The target is an RHS repeat domain-containing protein from an unclassified Halomonas, possibly just one domain of it.

Target sequence: MLTVHRVPGGLARSYAYHVDHTQVTDSLGREERYHFVGAGPGQRWTAHTRADGSVIEYRYDAAGRKVATIDPLGRETLIERDDHGQVIAQTAPDGTRWAIERDALGQPTRIEGPDNQRWQIKRND

The starting design is a 74-residue minibinder: SEEEERELAEAYFALALILSPDDGPAGEAAARELIRLFREGLRSPASARRALQRFRDPNGRLPFDPRRIRLERQ

Predicted starting complex, target first:
Amino acid sequence: MLTVHRVPGGLARSYAYHVDHTQVTDSLGREERYHFVGAGPGQRWTAHTRADGSVIEYRYDAAGRKVATIDPLGRETLIERDDHGQVIAQTAPDGTRWAIERDALGQPTRIEGPDNQRWQIKRND
Amino acid sequence: SEEEERELAEAYFALALILSPDDGPAGEAAARELIRLFREGLRSPASARRALQRFRDPNGRLPFDPRRIRLERQ
């Protein structure tokens, strides 16, 4: 069944819902598609077709959590997750890696990056 | 130094990207907006933090409150 949903956030984008993809049209009339499989809690996004026709794909682990994004040239951005499924690192196709550490409550405490960058995350309440 | 300030701004932005939603249209819209804001705020940590304060994902959620955190080099 083809459906059309209201324009989210006012004027920027409109959404049309289909059985296997969502079409997004921006205020300039450019169309993108977000492809999926499954339904409800089991739904997962498999690809994004951009307005120029280029395609981004997504890869998932056995638990259904995203672990890679594949660009139109087949290059991968990798996503590492902890035992709770929370993201703890991303690695770009060129090997640039950003990683975070989390405390027992899952709150980020440190972020590490290229060139030996190491930052403590302090909260100022 | 100018380089240290740029590295700090990159770290704020990287943190925002790691913590932002990553699924479907909402996740792609959020990532796109963060990249746009990062380009505007790359000059300094204060600029990066101000840019992140204006961030709105399509669902209106922020992955963290940039006014309440500070990154400190170890």
């Amino acid at each position: 069944m083809l459906t059309v949903h209201r324009v989210p956030g006012g004027l920027a984008r409109s959404y049309a819902y289909h059985v296997d993809h969502t079409q997004v049209t921006d205020s300039l009339g450019r169309e993108e598609r977000y492809h999926f499989v499954g339904a409800g809690p089991g739904q997962r996004w498999t690809a994004h077709t951009r307005a120029d026709g280029s395609v981004i794909e997504y890869r998932y682990d056995a638990a259904g959590r995203k672990v890679a994004t594949i660009d139109p040239l087949g290059r991968e951005t990798l996503i590492e997750r902890d035992d709770h499924g929370q993201v703890i690192a991303q690695t770009a196709p060129d090997g640039t890696r950003w990683a975070i550490e989390r405390d027992a409550l899952g709150q980020p405490t440190r972020i590490e990056g290229p060139d030996n960058q190491r930052w403590q995350i302090k909260r100022n309440d | 130094s100018e380089e240290e300030e740029r590295e700090l701004a990159e770290a704020y932005f990287a943190l925002a990207l790691i913590l932002s939603p990553d699924d479907g249209p909402a996740g792609e819209a959020a990532a796109r907006e963060l990249i746009r804001l990062f380009r505007e705020g790359l000059r300094s940590p204060a600029s990066a933090r101000r840019a992140l304060q204006r961030f709105r994902d399509p669902n209106g959620r922020l992955p963290f409150d940039p006014r309440r955190i500070r990154l400190e080099r170890q």

The site lies mostly on strands. The binder's first helix covers a hydrophobic patch around target W98 and W119, its second helix meets target Y34 and W45, and its C-terminal strand pairs with the target's backbone from R118 to N124. All structures and outcomes here are predictions, untested by experiment.

## Step 1: Along the strand

The starting design is our first running best. How does it respond to I69L+L71Y in its strand?

Result: Predicted affinity decreases sharply, and no reliable pose emerges. Binder I69 rested on target I121 and R123, and L71 on target I111, W119 and I121. Tyrosine may be too bulky there, though neither change is tested alone.

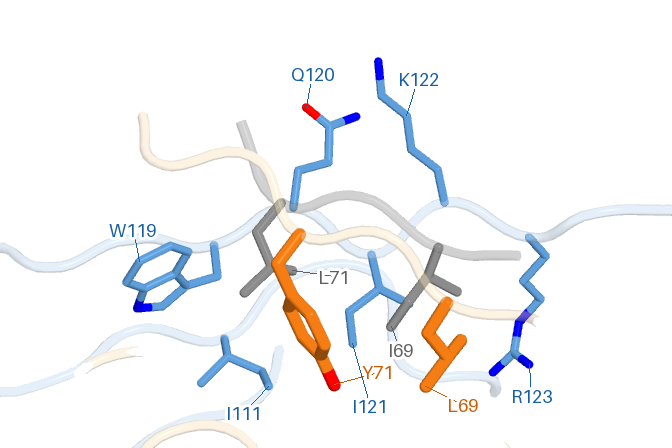
I69L+L71Y near target I111, W119, I121 and R123, with old side chains gray, new ones orange and target residues blue. The close-ups each come from a single predicted structure, whose polar contacts are dashed; the description keeps to bonds found in a majority of the models.

## Step 2: Two leucines

What does A11L+I18L do in the first helix?

Result: It underperforms badly in silico and cannot be placed with confidence. Binder A11 sat against target W98 and W119, and I18 against target V87, Q90, W98 and I100. Leucine may crowd the first site or have the wrong branching for the second.

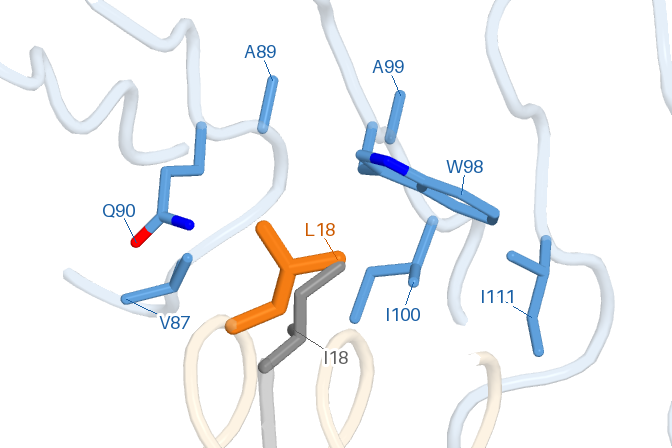
I18L among target V87, Q90, W98 and I100.

## Step 3: Replacing two acids

What follows from E7M+D23V, in the first helix and the loop after it?

Result: The modelled interface deteriorates. Binder M7 still touches target Q117 and removes a like charge near target D115. However, V23 loses a faint contact with target W45, and binder E28 loses its hydrogen bond to target Y58. These losses may outweigh the relief from repulsion.

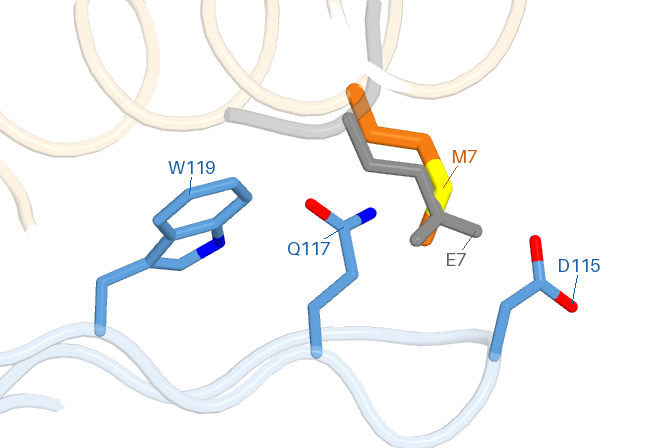
E7M beside target D115, Q117 and W119.

## Step 4: One change per helix

How does L19Y+P25G fare?

Result: Predicted affinity decreases steeply. Binder Y19 meets target P108 as leucine did, but G25 gives up proline's contact with target Y34 and W45. Binder E28 trades target Y34 and Y58 for a salt bridge with K66. Losing the proline ring plausibly unseats the second helix.

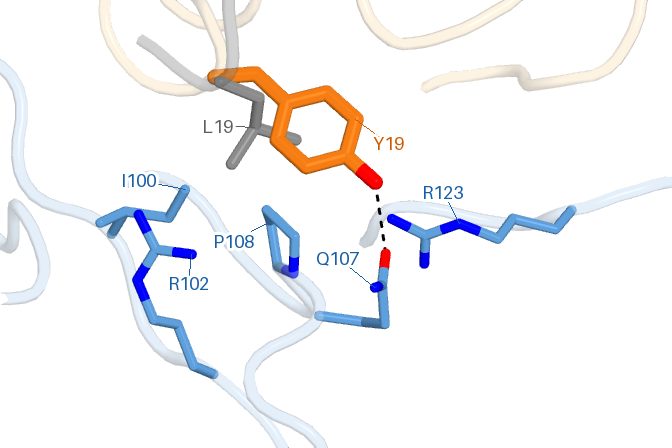
L19Y near target I100, R102 and P108.

## Step 5: Alanine and glutamate

What happens to the first helix with L8A+L19E?

Result: The modelled interface improves, making this the running best. Binder E19 keeps the contact with target P108 and adds a salt bridge to target R102, while A8 only grazes target W119, where leucine rested. The new charge pair is a likely contributor, although the changes come together.

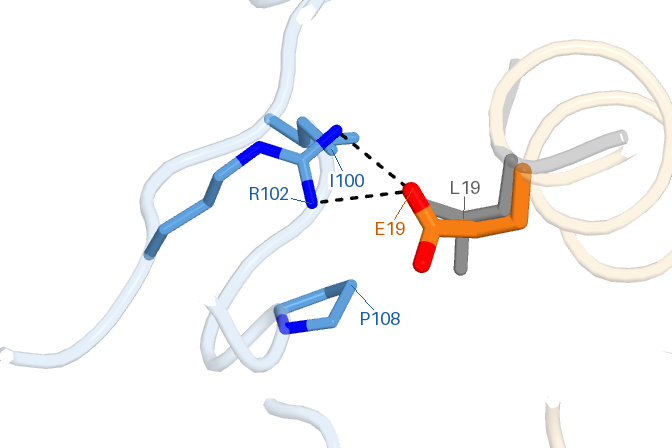
L19E with target I100, R102 and P108.

## Step 6: Histidine and glutamine

With L8A+L19E carried forward, what does R32H+F64Q do in the second helix and a later loop?

Result: It underperforms heavily in silico. Binder H32 escapes a like charge at target R13 but loses the salt bridge to target E32. Q64 merely brushes target R123. F64 had no consistent target contact, so it may have supported the binder's own fold.

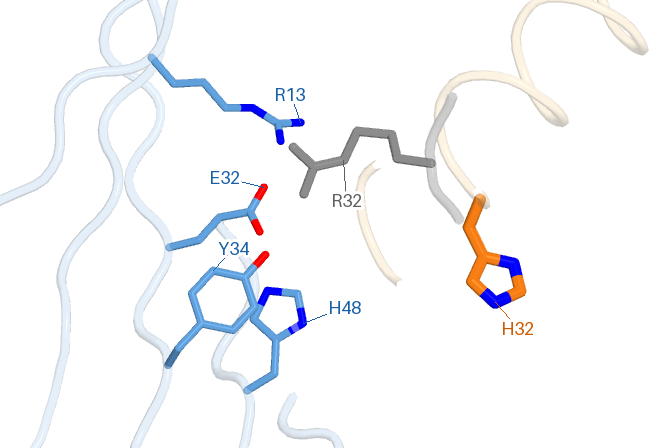
R32H near target R13, E32, Y34 and H48.

## Step 7: Valine and histidine

How does A8V+R70H, in the first helix and strand, compare?

Result: Predicted affinity decreases. Binder V8 gains fuller contact with target W119, and H70 leans on target K122 while keeping the backbone hydrogen bond to it. Elsewhere, binder L71 loses target I111, hinting that extra bulk disturbs the strand's seating.

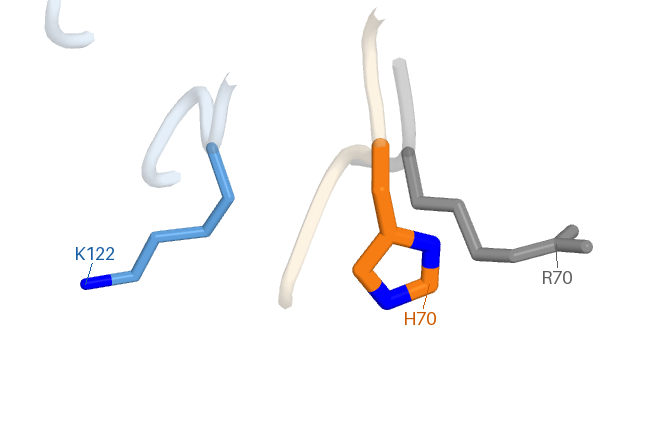
R70H beside target K122.

## Step 8: Reversing charges

What if E19K+E72R makes two acids basic, in the first helix and strand?

Result: The modelled interface deteriorates severely, leaving no trustworthy pose. Lysine would replace the salt bridge to target R102 with likely repulsion. Binder E72 lay against target K122, so arginine could face a similar problem.

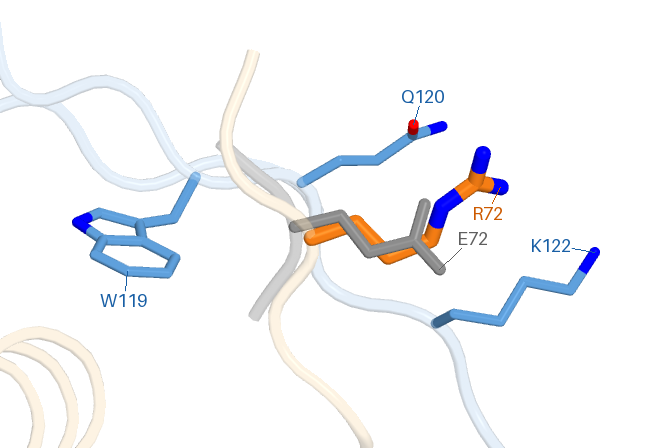
E72R near target W119, Q120 and K122.

## Step 9: Mid-strand neighbours

How does the strand take R70W+L71Q?

Result: Predicted affinity decreases greatly, and the binder's placement becomes uncertain. Binder R70 bonded to target K122 through its backbone, which tryptophan could also do. The likelier cause is polar glutamine replacing leucine against hydrophobic target I111, W119 and I121.

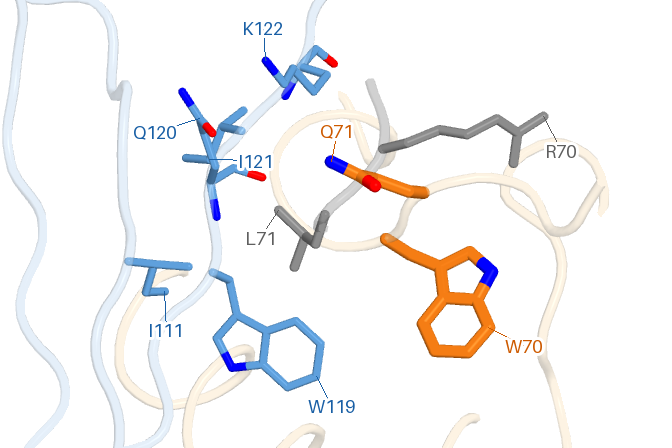
R70W+L71Q laid onto the earlier design's pose, near target I111, W119, I121 and K122.

## Step 10: The strand's tip

Further along, what comes of E72G+R73H?

Result: The variant underperforms by a wide margin in silico, with no dependable pose. Binder E72 paired with the backbone of target Q120, and R73 lay on target W119. Flexible glycine may weaken the strand, and histidine lacks arginine's reach.

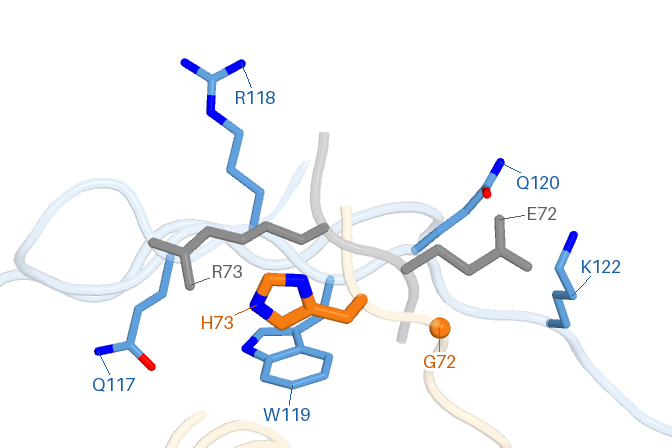
E72G+R73H beside target W119, Q120 and K122.

## Step 11: Leucine and tyrosine

What does E10L+G24Y do in the first helix and adjoining loop?

Result: The modelled interface deteriorates markedly. Binder L10 touches target W98 as glutamate did, but Y24 loses glycine's light contact with target Y34 and W45. Binder E28 leaves target Y34 and H48, suggesting that a side chain at 24 shifts the second helix.

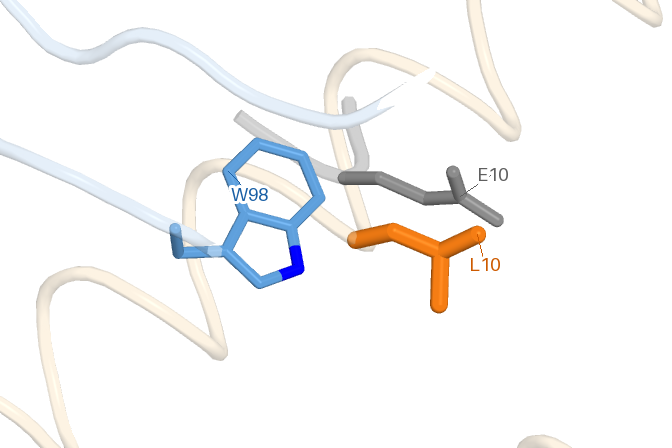
E10L beside target W98.

## Step 12: Two loop positions

Where does D23Y+P58D leave the design?

Result: Predicted affinity decreases. Binder D23 formed a salt bridge with target K66, which uncharged tyrosine only skims. Position 58 has no lasting target contact either way, though removing proline could loosen its loop.

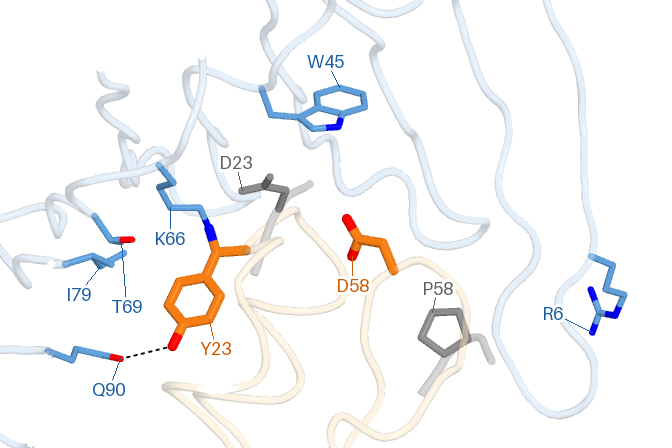
D23Y+P58D, with target residues including W45, K66 and T69.

## Step 13: Asparagine and phenylalanine

How about G24N+R73F, in the loop between the helices and in the strand?

Result: It underperforms substantially in silico. Binder F73 keeps target W119 and adds Q117, but N24 loses glycine's faint contacts. Binder E28 again leaves target Y34 and H48. The echo of step 11 suggests this turn needs glycine's small size or backbone freedom.

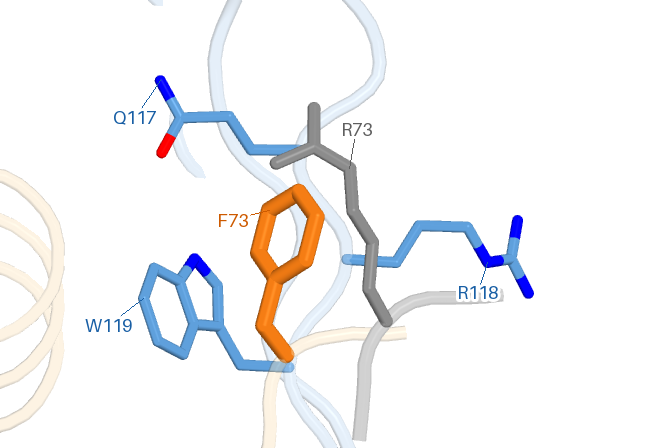
R73F near target Q117, R118 and W119.

## Step 14: Mid-helix neighbours

What is the effect of E10F+A11R in the first helix?

Result: Predicted affinity decreases drastically, and no convincing pose remains. Both original residues touched target W98, and A11 also met target W119. As in step 2, the space beside these tryptophans may be too tight for a large residue at 11.

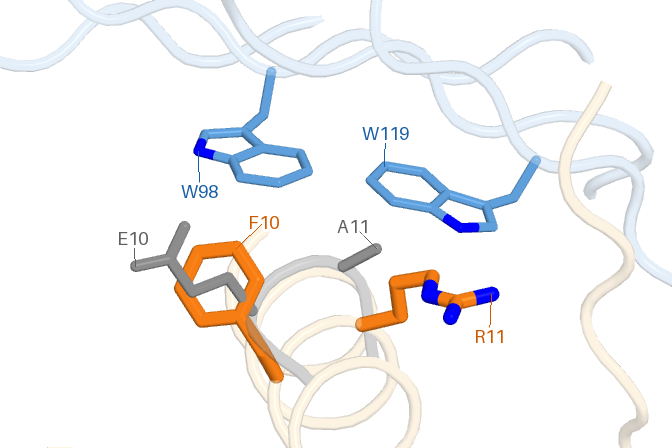
E10F+A11R beside target W98 and W119.

## Step 15: Arginine and histidine

What is the effect of E10R+N59H, in the first helix and a later loop?

Result: Predicted affinity increases, and this becomes the running best. Binder R10 keeps the contact with target W98, where a positive charge may suit the aromatic ring. Position 59 still makes no stable target contact. Binder E28 gains hydrogen bonds to target H48 and Y58, while D23 loses its bridge to target K66. Neither change can be credited alone.

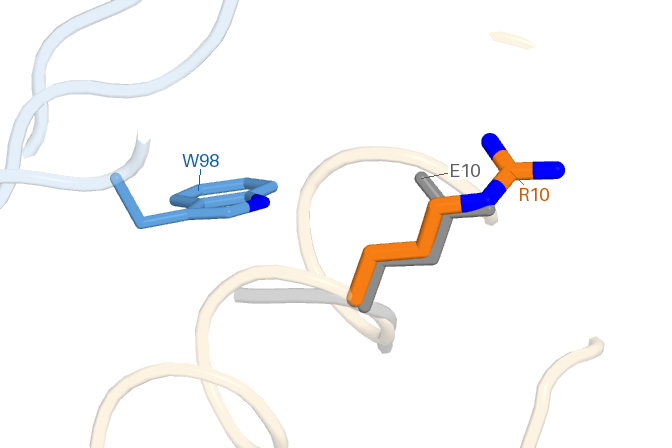
E10R beside target W98.

## Step 16: Methionine and glycine

With E10R+N59H also carried forward, how do the loop changes S20M+R68G fare?

Result: The modelled interface deteriorates. Binder position 20 remains without a firm target contact, and G68 preserves the backbone hydrogen bond to target N124. Binder R32 nears the like charge of target R50, but contacts at the changed positions do not explain the decline.

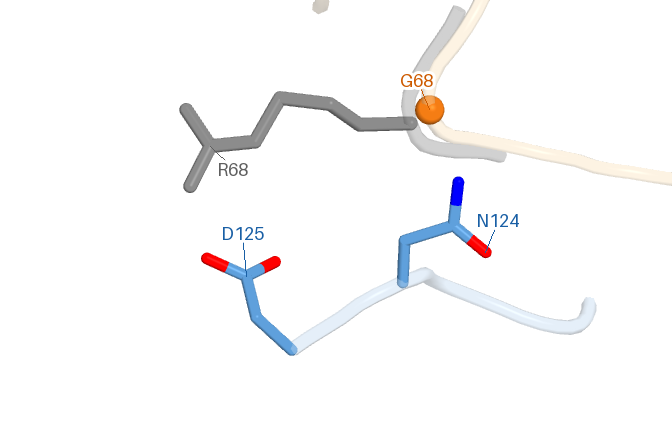
R68G near target N124 and D125.

## Step 17: Arginine and valine

What does A29R+I69V bring to the second helix and strand?

Result: Predicted affinity is essentially unchanged, and the running best stays. Neither residue at binder position 29 steadily engages the target. V69 only brushes target I121, K122 and R123, so isoleucine's closer fit appears dispensable, perhaps because valine also favors strands.

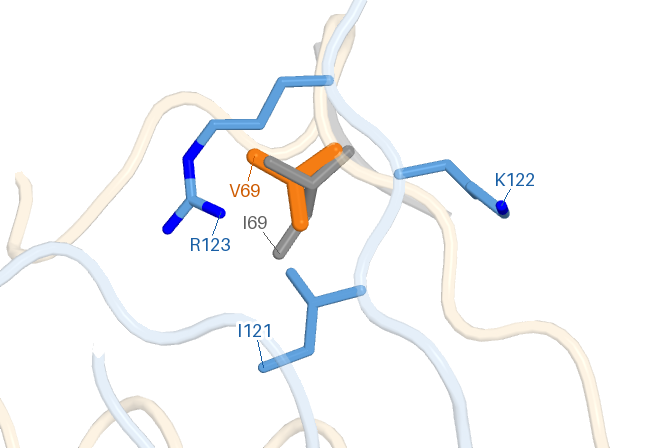
I69V beside target I121, K122 and R123.

## Step 18: Lysine and glutamine

How does E19K+E72Q, in the first helix and strand, turn out?

Result: It underperforms severely in silico, without a reliable pose. Unlike in step 8, binder position 72 brings no positive charge toward target K122. That strengthens the suspicion that K19 is repelled by target R102, although both variants also remove E72.

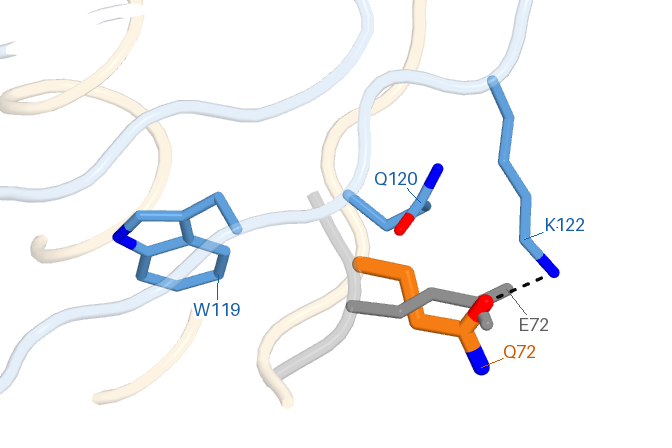
E72Q near target W119, Q120 and K122.

## Step 19: Earlier residues

What if A8L+R10E restores two starting residues in the first helix?

Result: Predicted affinity decreases. Binder L8 presses on target W119 again, while E10 only grazes target W98 and Q117. Binder L71 loses target I111, as in step 7. This is consistent with a preference for A8, R10 or both.

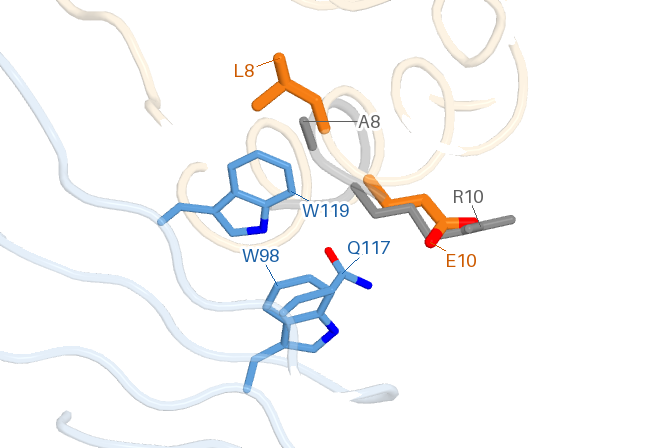
A8L+R10E near target W98, Q117 and W119.

## What this target wants

The overall best comes from step 15 and carries L8A+E10R+L19E+N59H. It far outperforms the start in silico, and its interface is predicted with confidence.

Final sequence: SEEEEREAARAYFALALIESPDDGPAGEAAARELIRLFREGLRSPASARRALQRFRDPHGRLPFDPRRIRLERQ

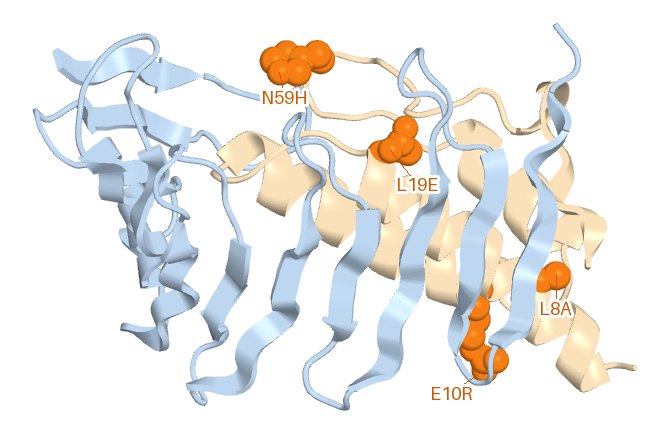
The final complex, with the target pale blue, the binder pale orange and the side chains of L8A+E10R+L19E+N59H as orange spheres.

Because changes came in pairs, preferences at single positions are inferences. In the binder's first helix, the predictions favor small A11 and A14 against target W98, with hydrophobic L15 and I18 covering the neighbouring surface. They also favor alanine at 8, arginine at 10 beside target W98, and glutamate at 19 facing target R102.

In the strand, the predictions favor intact backbone pairing through binder positions 68, 70, 72 and 74. They favor L71 against target I111, W119 and I121, and E72 beside target K122, while either isoleucine or valine appears to serve at 69. Around the second helix, they favor G24 in the turn, P25 on target Y34 and W45, and E28 hydrogen-bonded to target H48 and Y58.

The predictions argue against bulk at binder position 11, lysine at 19, any side chain at 24, glycine at 25 or 72, and tyrosine or glutamine at 71.